# Side-chain swaps in an antibody Fv against a bacterial UPF0033 domain-containing protein

The target was a UPF0033 domain-containing protein from bacteria.

Target sequence: MADKTLDVCGEVCPMPVLRTKRALEEMKAGKTLEVIVDYPPSKENVRRLALSEGNEVLEVKEEGNLIKILIRKR

Starting Fv, with heavy (HC) and light (LC) chains each numbered sequentially: VH: QVQLVQSGAEVKKPGASVKVSCKAFGYTFTNYFIHWVRQAPGQGLEWVGWILGLSGKTNYAQKFQGRVTMTRDTSISTAYMELSRLRSDDTAVYYCARAETPYSGLAIWGQGTMVTVSS VL: DIQMTQSPSSVSASVGDRVTIACRASESVGGYLNWYQQRPGKAPQLLIYAASTLQSGVPSRFSGSGSGTDFTLTINSLQPEDFATYYCQQQVSYVFTFGGGTKLEIK

Structure prediction before any mutation:
């Protein structure tokens, strides 16, 4: 169970990345964020943002129409 | 077997509202969007919007913004579409539909619900 | 919203013919374009997704091509059961848009 869940389904670029960045900035190190997207380019952009800021991407999985990205804050 | 079963035909007067249901079978309802698509007699397909089973988040075509409300009840795996302030040009068959995967198109369709708006 | 324009609006052809239906988007949709077949009185059926991938169970005489703004659906060796209306539909954003449809009539 992630410490925080962020649903950015239906949001156009750049909102999925910007909202993910803001959520991570508000979190303490070691906490986990689950980001839910519905669009493969958003998946890649969110994953890239998280890694570029030194966070850890623990899991990326697809369940039905959802793509779920689990990020651990550095 | 994955399927979507819709509520029965409706006859309404102008100005009324209609609420159509779409019950899902054979899959994890919360992991999927339900789309609504309508088709007026003799006309083409028109996307109305979607609702995400998990959160209830919605997105509506601009044309329907302010008149359509989509909801769901996850306990009975059912999506709803309510269209208000009906007018005669809302007469159409309303379909619910679901994609198999992200960007795989709408592979699963309900049987359609005829909504007739007449005075 | 992205506008989808189909042409022709109707076409008549004979069994065995090759038929090509065009779909143009008002802005790029990449490869995120689907094709549907609708027989009279029935719900639409997905034929092709992601521009060129056949849905399971769809005969190989159907094919799709294109990317960006220009797409085509091709039916090789037209069969009597292919008499239907065909729709393209984009899904590059969270707002879906259908083309106006192409009615295929068999001579």
């Amino acid at each position: 169970m992630a410490d925080k869940t962020l649903d950015v389904c239906g949001e156009v670029c750049p909102m999925p990345v910007l909202r993910t960045k803001r959520a991570l900035e508000e979190m303490k190190a070691g906490k986990t964020l689950e980001v839910i997207v519905d669009y493969p380019p958003s998946k890649e952009n969110v994953r890239r943002l998280a890694l570029s800021e030194g966070n850890e991407v623990l899991e990326v999985k697809e369940e039905g129409n959802l793509i779920k990205i689990l990020i651990r804050k550095r | 077997q994955v399927q979507l079963v819709q509520s029965g035909a409706e006859v309404k007067k102008p100005g009324a509202s209609v609420k159509v249901s779409c019950k899902a079978f054979g899959y994890t309802f919360t992991n999927y969007f339900i789309h609504w698509v309508r088709q007026a007699p003799g006309q083409g397909l028109e996307w109305v919007g979607w609702i995400l089973g998990l959160s209830g988040k919605t997105n509506y075509a601009q044309k329907f913004q302010g008149r359509v409300t989509m909801t769901r009840d996850t306990s009975i795996s059912t999506a709803y579409m309510e269209l208000s302030r009906l007018r005669s040009d809302d007469t159409a068959v309303y379909y619910c539909a679901r994609a198999e995967t992200p960007y795989s198109g709408l592979a699963i369709w309900g049987q359609g619900t005829m909504v007739t708006v007449s005075s | 919203d992205i506008q989808m324009t189909q042409s022709p609006s109707s076409v008549s052809a004979s069994v065995g013919d090759r038929v090509t239906i065009a779909c143009r988007a008002s802005e790029s949709v990449g490869g995120y374009l689907n094709w549907y077949q609708q027989r009279p009185g029935k719900a639409p059926q997905l034929l092709i997704y992601a521009a060129s991938t056949l849905q399971s169970g769809v005969p190989s005489r159907f094919s799709g091509s294109g990317s960006g703004t220009d797409f085509t659906l091709t039916i090789n060796s037209l069969q009597p059961e292919d008499f239907a209306t065909y729709y393209c539909q984009q899904q590059v954003s969270y707002v879906f848009t259908f083309g106006g449809g192409t009615k295929l009539e068999i001579k």

All structures and binding effects described here were computed, and none was measured.

## Trial 1: HC T101S

The HC T101S swap left predicted binding essentially unchanged and was not kept. In CDR-H3, threonine had only grazed target G64 and N65, and serine was similarly peripheral to these and to target E62. HC P102 gained packing against target E62, while LC Y94 lost its packing on target V12. The threonine methyl group appeared to contribute little.

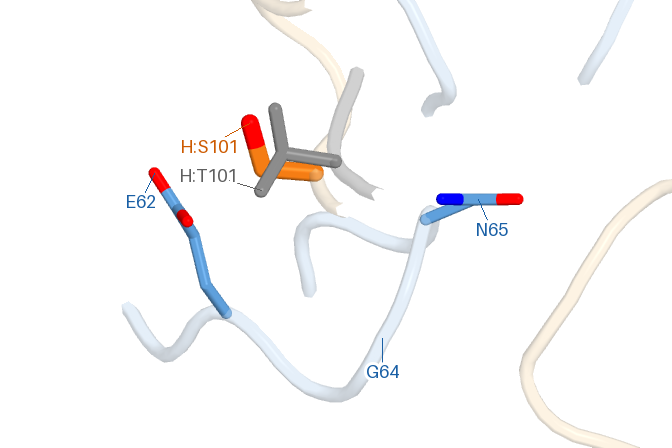
HC T101S, with the old side chain in gray, the new one in orange, and target E62, G64 and N65 in blue. Dashes in these pictures mark polar contacts in a single prediction; the text goes by what most predictions agree on, which may be fewer bonds.

## Trial 2: HC K57P

With HC K57P, predicted binding was greatly reduced. The CDR-H2 lysine had hydrogen-bonded to the backbone of target D7 and C9 and formed a salt bridge with target E11, although it lay near the like charge of target R19. The variant could not be placed reliably on the target and was discarded. Proline lacks both charge and a hydrogen-bond donor, which may explain the loss.

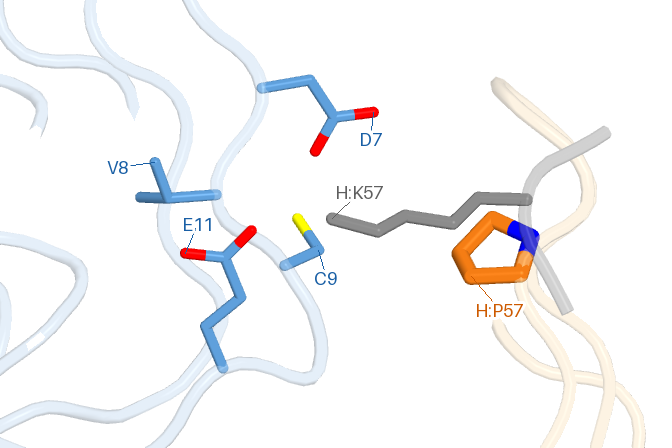
HC K57P with target D7, V8, C9 and E11.

## Trial 3: HC L52W and HC S55N

Together, HC L52W and HC S55N sharply reduced predicted binding, and neither was retained. In CDR-H2, leucine had rested against target C9 and L66, and serine had hydrogen-bonded to target D7. The new complex was too uncertain to interpret. Tryptophan may have been too bulky, but the effects of the swaps could not be separated.

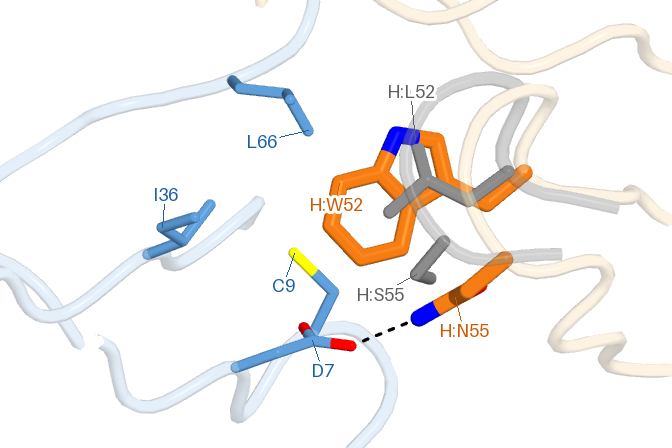
HC L52W and HC S55N with target D7, C9, I36 and L66.

## Trial 4: HC L54F

After HC L54F, predicted binding was about the same, so leucine stayed. This CDR-H2 residue had contacted target L66, and phenylalanine also reached target D7 and I36. Elsewhere, LC Y94 gained a hydrogen bond to the backbone of target E11. The broader contact brought no evident benefit.

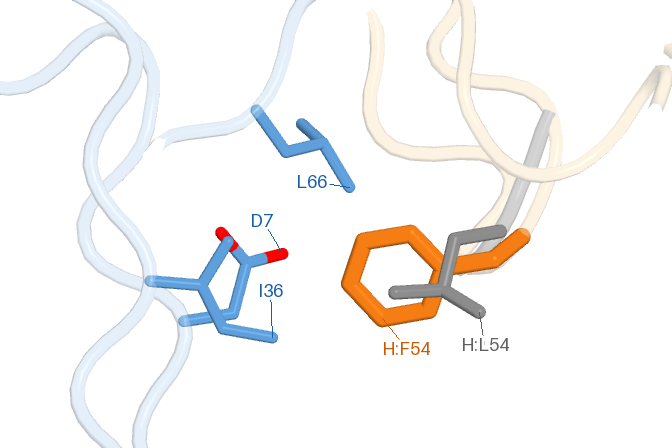
HC L54F with target D7, I36 and L66.

## Trial 5: HC F33W

HC F33W reduced predicted binding by a large margin and was dropped. The CDR-H1 phenylalanine had nestled among target C9, D38, N65 and L66, with its backbone hydrogen-bonded to target N65. No dependable binding geometry emerged for tryptophan, whose larger ring may not have fitted this space.

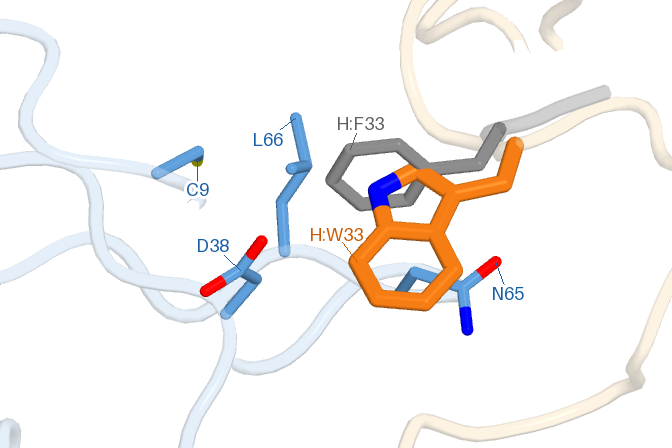
HC F33W with target C9, D38, N65 and L66.

## Trial 6: HC F33A and HC K57Q

When HC F33A was paired with HC K57Q, predicted binding was strongly reduced. Alanine removed the ring that had met target C9, D38, N65 and L66, and glutamine removed the charge that had paired with target E11. Either loss could have mattered, and the variant's contacts could not be assigned with confidence. The starting Fv remained the best design so far.

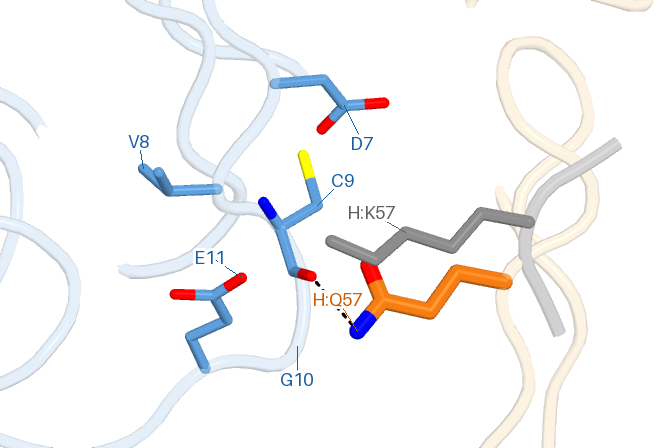
HC K57Q with target D7, V8, C9, G10 and E11.

## Trial 7: HC A99R

The HC A99R swap improved predicted binding and gave the best design so far. Arginine preserved the hydrogen bond from this CDR-H3 backbone position to target N65 and added packing against that residue. The HC T101 backbone also gained a hydrogen bond to target N65, and HC Y103 now packed against and hydrogen-bonded to target E62. HC S55 lost its bond to target D7. The longer side chain and a closer fit of the loop plausibly outweighed that loss.

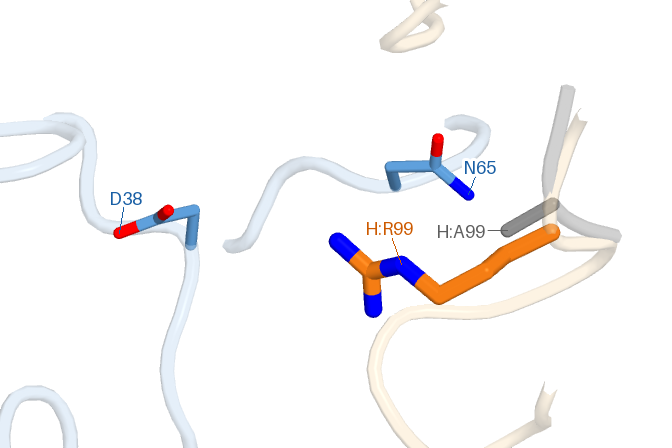
HC A99R with target D38 and N65.

## Trial 8: HC S55H

Introducing HC S55H reduced predicted binding, and serine was retained. By now this CDR-H2 serine only brushed target D7, whereas histidine hydrogen-bonded to it. However, HC K57 lost the salt bridge it had been making with that aspartate, and HC N31 lost its packing on target E63. The new bond may have displaced a more useful interaction.

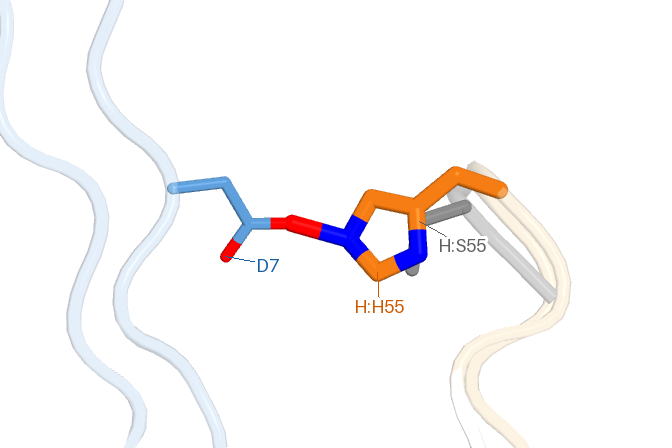
HC S55H with target D7.

## Trial 9: HC K57Y

With HC K57Y, predicted binding was much reduced, so lysine stayed. Tyrosine lay against target C9 and G10 but replaced neither the salt bridge to target D7 nor the hydrogen bond to the target C9 backbone. Also lost were the packing of HC W50 on target G10, that of LC Y32 on target P41, and the bond from HC Y103 to target E62. Aromatic packing seemed a poor substitute for a flexible, charged donor.

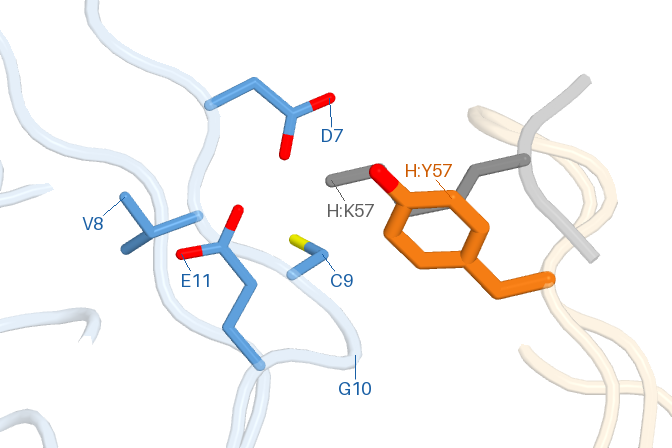
HC K57Y with target D7, V8, C9, G10 and E11.

## Trial 10: HC F33H and LC V92Y

Combining HC F33H with LC V92Y improved predicted binding, and both were carried forward. Phenylalanine had been packing against target D38 and N65. Histidine kept the packing on target D38 and the backbone bond to target N65, and added a hydrogen bond to the aspartate, a natural partner for its polar ring. In CDR-L3, tyrosine made the same backbone hydrogen bond to target Y39 as valine had.

LC Y94 gained a bond to the target G10 backbone, while HC R99 lost its packing on target N65 and HC Y103 its bond to target E62. Histidine offered the more visible explanation, but neither swap was tested alone.

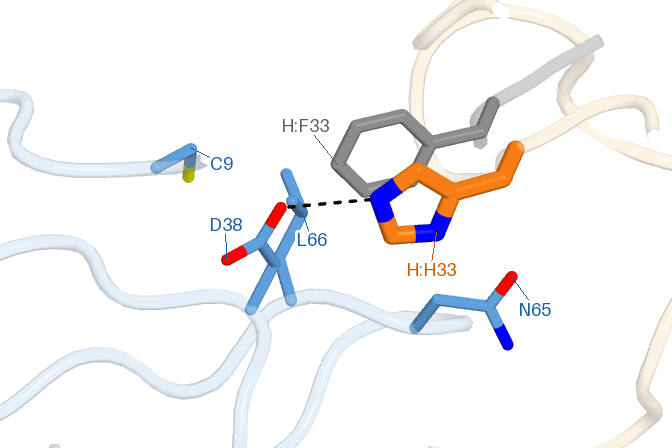
HC F33H with target C9, D38, N65 and L66.

## Trial 11: LC Y32M

After LC Y32M, predicted binding was improved, and the variant became the best design so far. The CDR-L1 tyrosine had most recently rested on target P41, whereas methionine lay against target Y39. A flexible, sulfur-containing side chain often fits well against an aromatic ring, which may account for the gain.

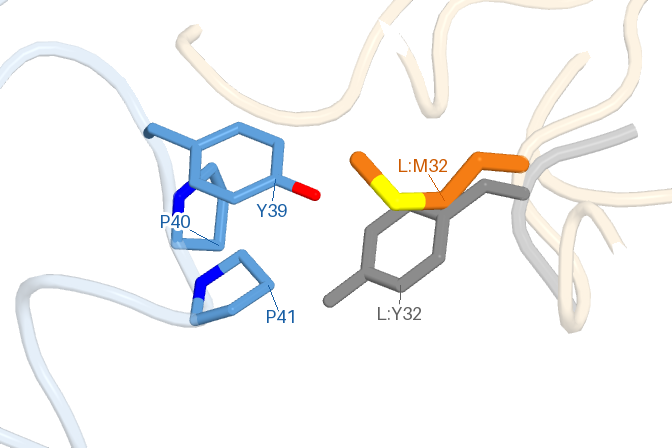
LC Y32M with target Y39, P40 and P41.

## Trial 12: HC L52V and HC R99P

HC L52V and HC R99P jointly reduced predicted binding and were set aside. The shorter valine still met target C9 but no longer reached target L66. Proline, which has no backbone NH, packed against target N65 without arginine's backbone hydrogen bond.

HC H33 gained packing on target N65, and HC K57 a salt bridge with target E11. Packing was lost between HC Y32 and target N65, HC K57 and target G10, and HC P102 and target P40. Either swap could have been responsible.

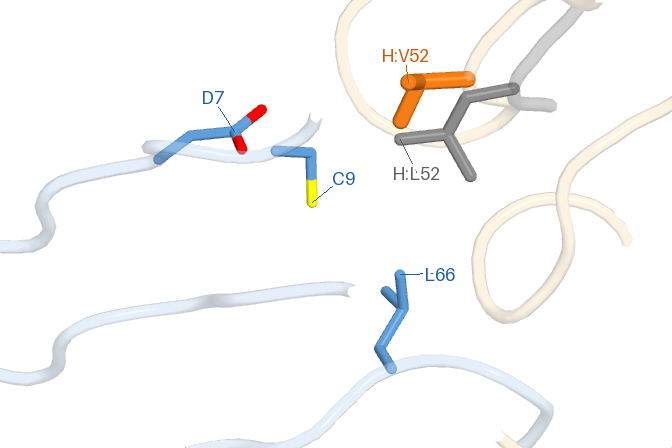
HC L52V with target D7, C9 and L66.

## Trial 13: HC T101S

Repeated on the best design so far, HC T101S left predicted binding effectively unchanged and was not adopted. Threonine had skimmed target G64 and N65, whereas serine bonded to target N65 through its backbone. HC Y103 regained its hydrogen bond to target E62, and HC P102 lost its packing there. As in trial 1, either small hydroxyl residue seemed acceptable.

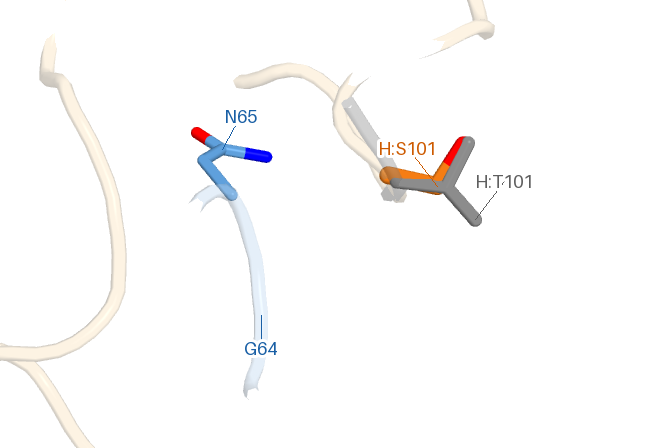
HC T101S with target G64 and N65.

## Trial 14: HC E100N

The HC E100N swap made no appreciable difference to predicted binding, so glutamate remained. Both residues had only glancing contact with target G64 and N65, suggesting that the negative charge at this CDR-H3 position mattered little.

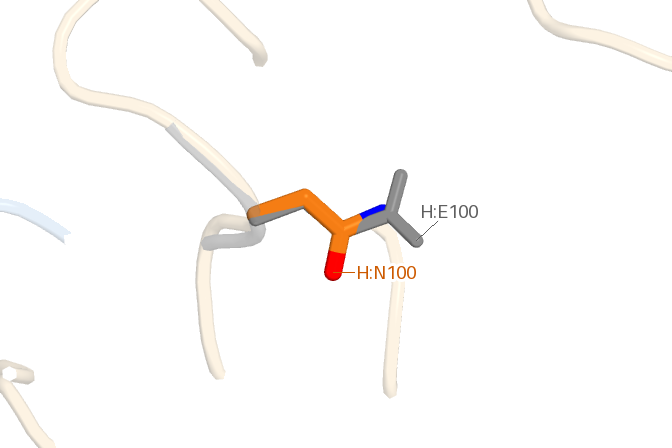
HC E100N, with no target residue near enough to be drawn.

## Trial 15: HC Y103F and LC Y94L

With HC Y103F and LC Y94L, predicted binding was greatly reduced, and the pair was discarded. In CDR-H3, phenylalanine kept contact with target P40 and added target E62, but lost the hydrogen bond to target K43. In CDR-L3, leucine still covered target G10, E11, V12 and Y39, but gave up packing on target D38 and the hydrogen bonds to that aspartate and the target G10 backbone.

HC K57 exchanged packing on target G10 for a salt bridge with target D7, LC M32 shifted from target Y39 to P40, and HC P102 lost its packing on target P40. Removing the tyrosine hydroxyls was a likely cause, though their separate contributions were unresolved.

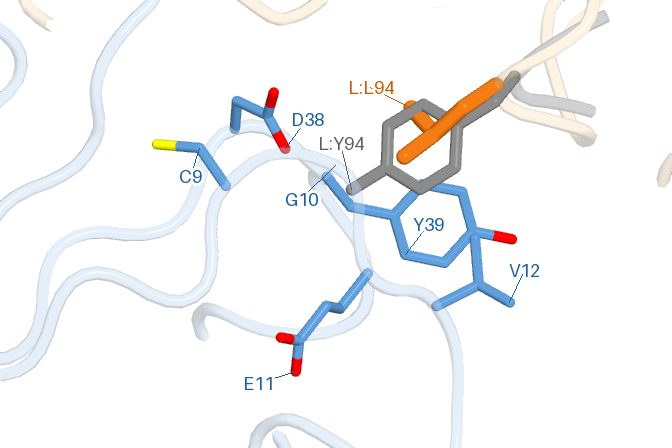
LC Y94L with target C9, G10, E11, V12, D38 and Y39.

## Trial 16: HC Y32W

HC Y32W sharply reduced predicted binding and was not kept. Both rings at this CDR-H1 position lay against target G64 and N65, so their direct contacts did not explain the result. HC Y103 gained a hydrogen bond to target E62, but HC R99 lost its backbone bond to target N65 and HC P102 its packing on target P40. The larger ring may have disturbed CDR-H3.

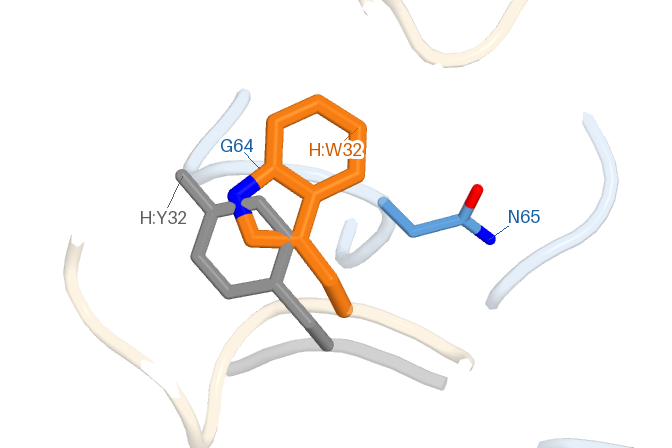
HC Y32W with target G64 and N65.

## Trial 17: HC R99A and LC Y92V

HC R99A and LC Y92V, which both restored starting residues, strongly reduced predicted binding and were not retained. Alanine kept the backbone hydrogen bond to target N65. Valine scarcely reached target Y39, and the backbone bond to that residue passed to LC S93, while HC P102 lost its packing on target E62. These modest changes did not explain so large a loss. Its direction agreed with trial 7, but the share due to LC Y92V remained unknown.

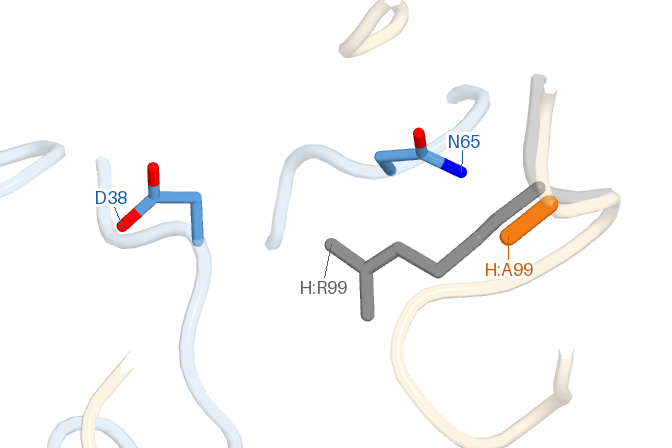
HC R99A with target D38 and N65.

## Final design: HC F33H, HC A99R, LC Y32M and LC V92Y

The best design overall came from trial 11, and its predicted binding was greatly improved over the start. Its interface was modelled with confidence.

Final sequence: VH: QVQLVQSGAEVKKPGASVKVSCKAFGYTFTNYHIHWVRQAPGQGLEWVGWILGLSGKTNYAQKFQGRVTMTRDTSISTAYMELSRLRSDDTAVYYCARRETPYSGLAIWGQGTMVTVSS VL: DIQMTQSPSSVSASVGDRVTIACRASESVGGMLNWYQQRPGKAPQLLIYAASTLQSGVPSRFSGSGSGTDFTLTINSLQPEDFATYYCQQQYSYVFTFGGGTKLEIK

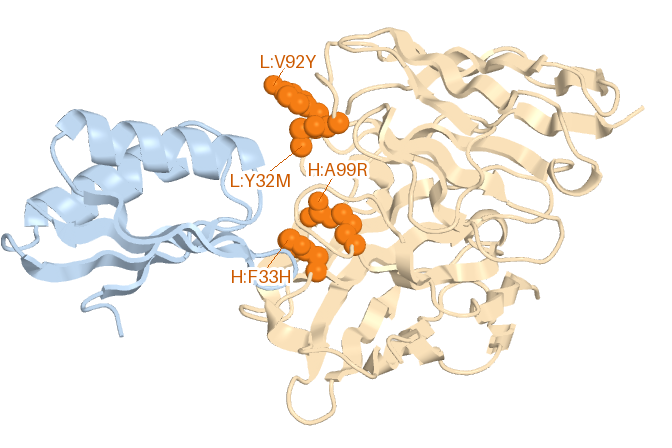
The whole final complex, with the target in pale blue, the binder in pale orange and the side chains that differ from the start as orange spheres.

## What the predictions favored against this target

The predictions favored a binder that combined close packing with hydrogen bonds to the target's loops. Target N65 was bonded by the backbones of HC N31, HC H33 and HC R99 and flanked by HC Y32 and HC P102. Arginine was preferred to alanine at HC 99, although no salt bridge accounted for this.

Around target D38, the favored design used rings able to donate hydrogen bonds, HC H33 and LC Y94. HC Y103 similarly combined packing on target P40 with a bond to target K43, and the LC Y92 backbone bonded to target Y39. Support for each of these residues came only from paired swaps. Methionine at LC 32, against target Y39, improved predicted binding on its own.

Near target C9 and G10, the predictions favored lysine at HC 57, whose bond to the target C9 backbone persisted while its salt bridges varied. A medium-sized hydrophobic residue, HC L52, spanned target C9 and L66, and HC W50, which was never varied, covered target G10.

The predictions argued against tryptophan at HC 32 or HC 33, proline or tyrosine at HC 57, and histidine at HC 55. Paired swaps also cast doubt on resizing HC L52, on alanine at HC 33, glutamine at HC 57 and proline at HC 99, and on removing the hydroxyls of HC Y103 and LC Y94. The swaps tried at HC 54, HC 100 and HC 101 were tolerated without benefit, even where they added contacts.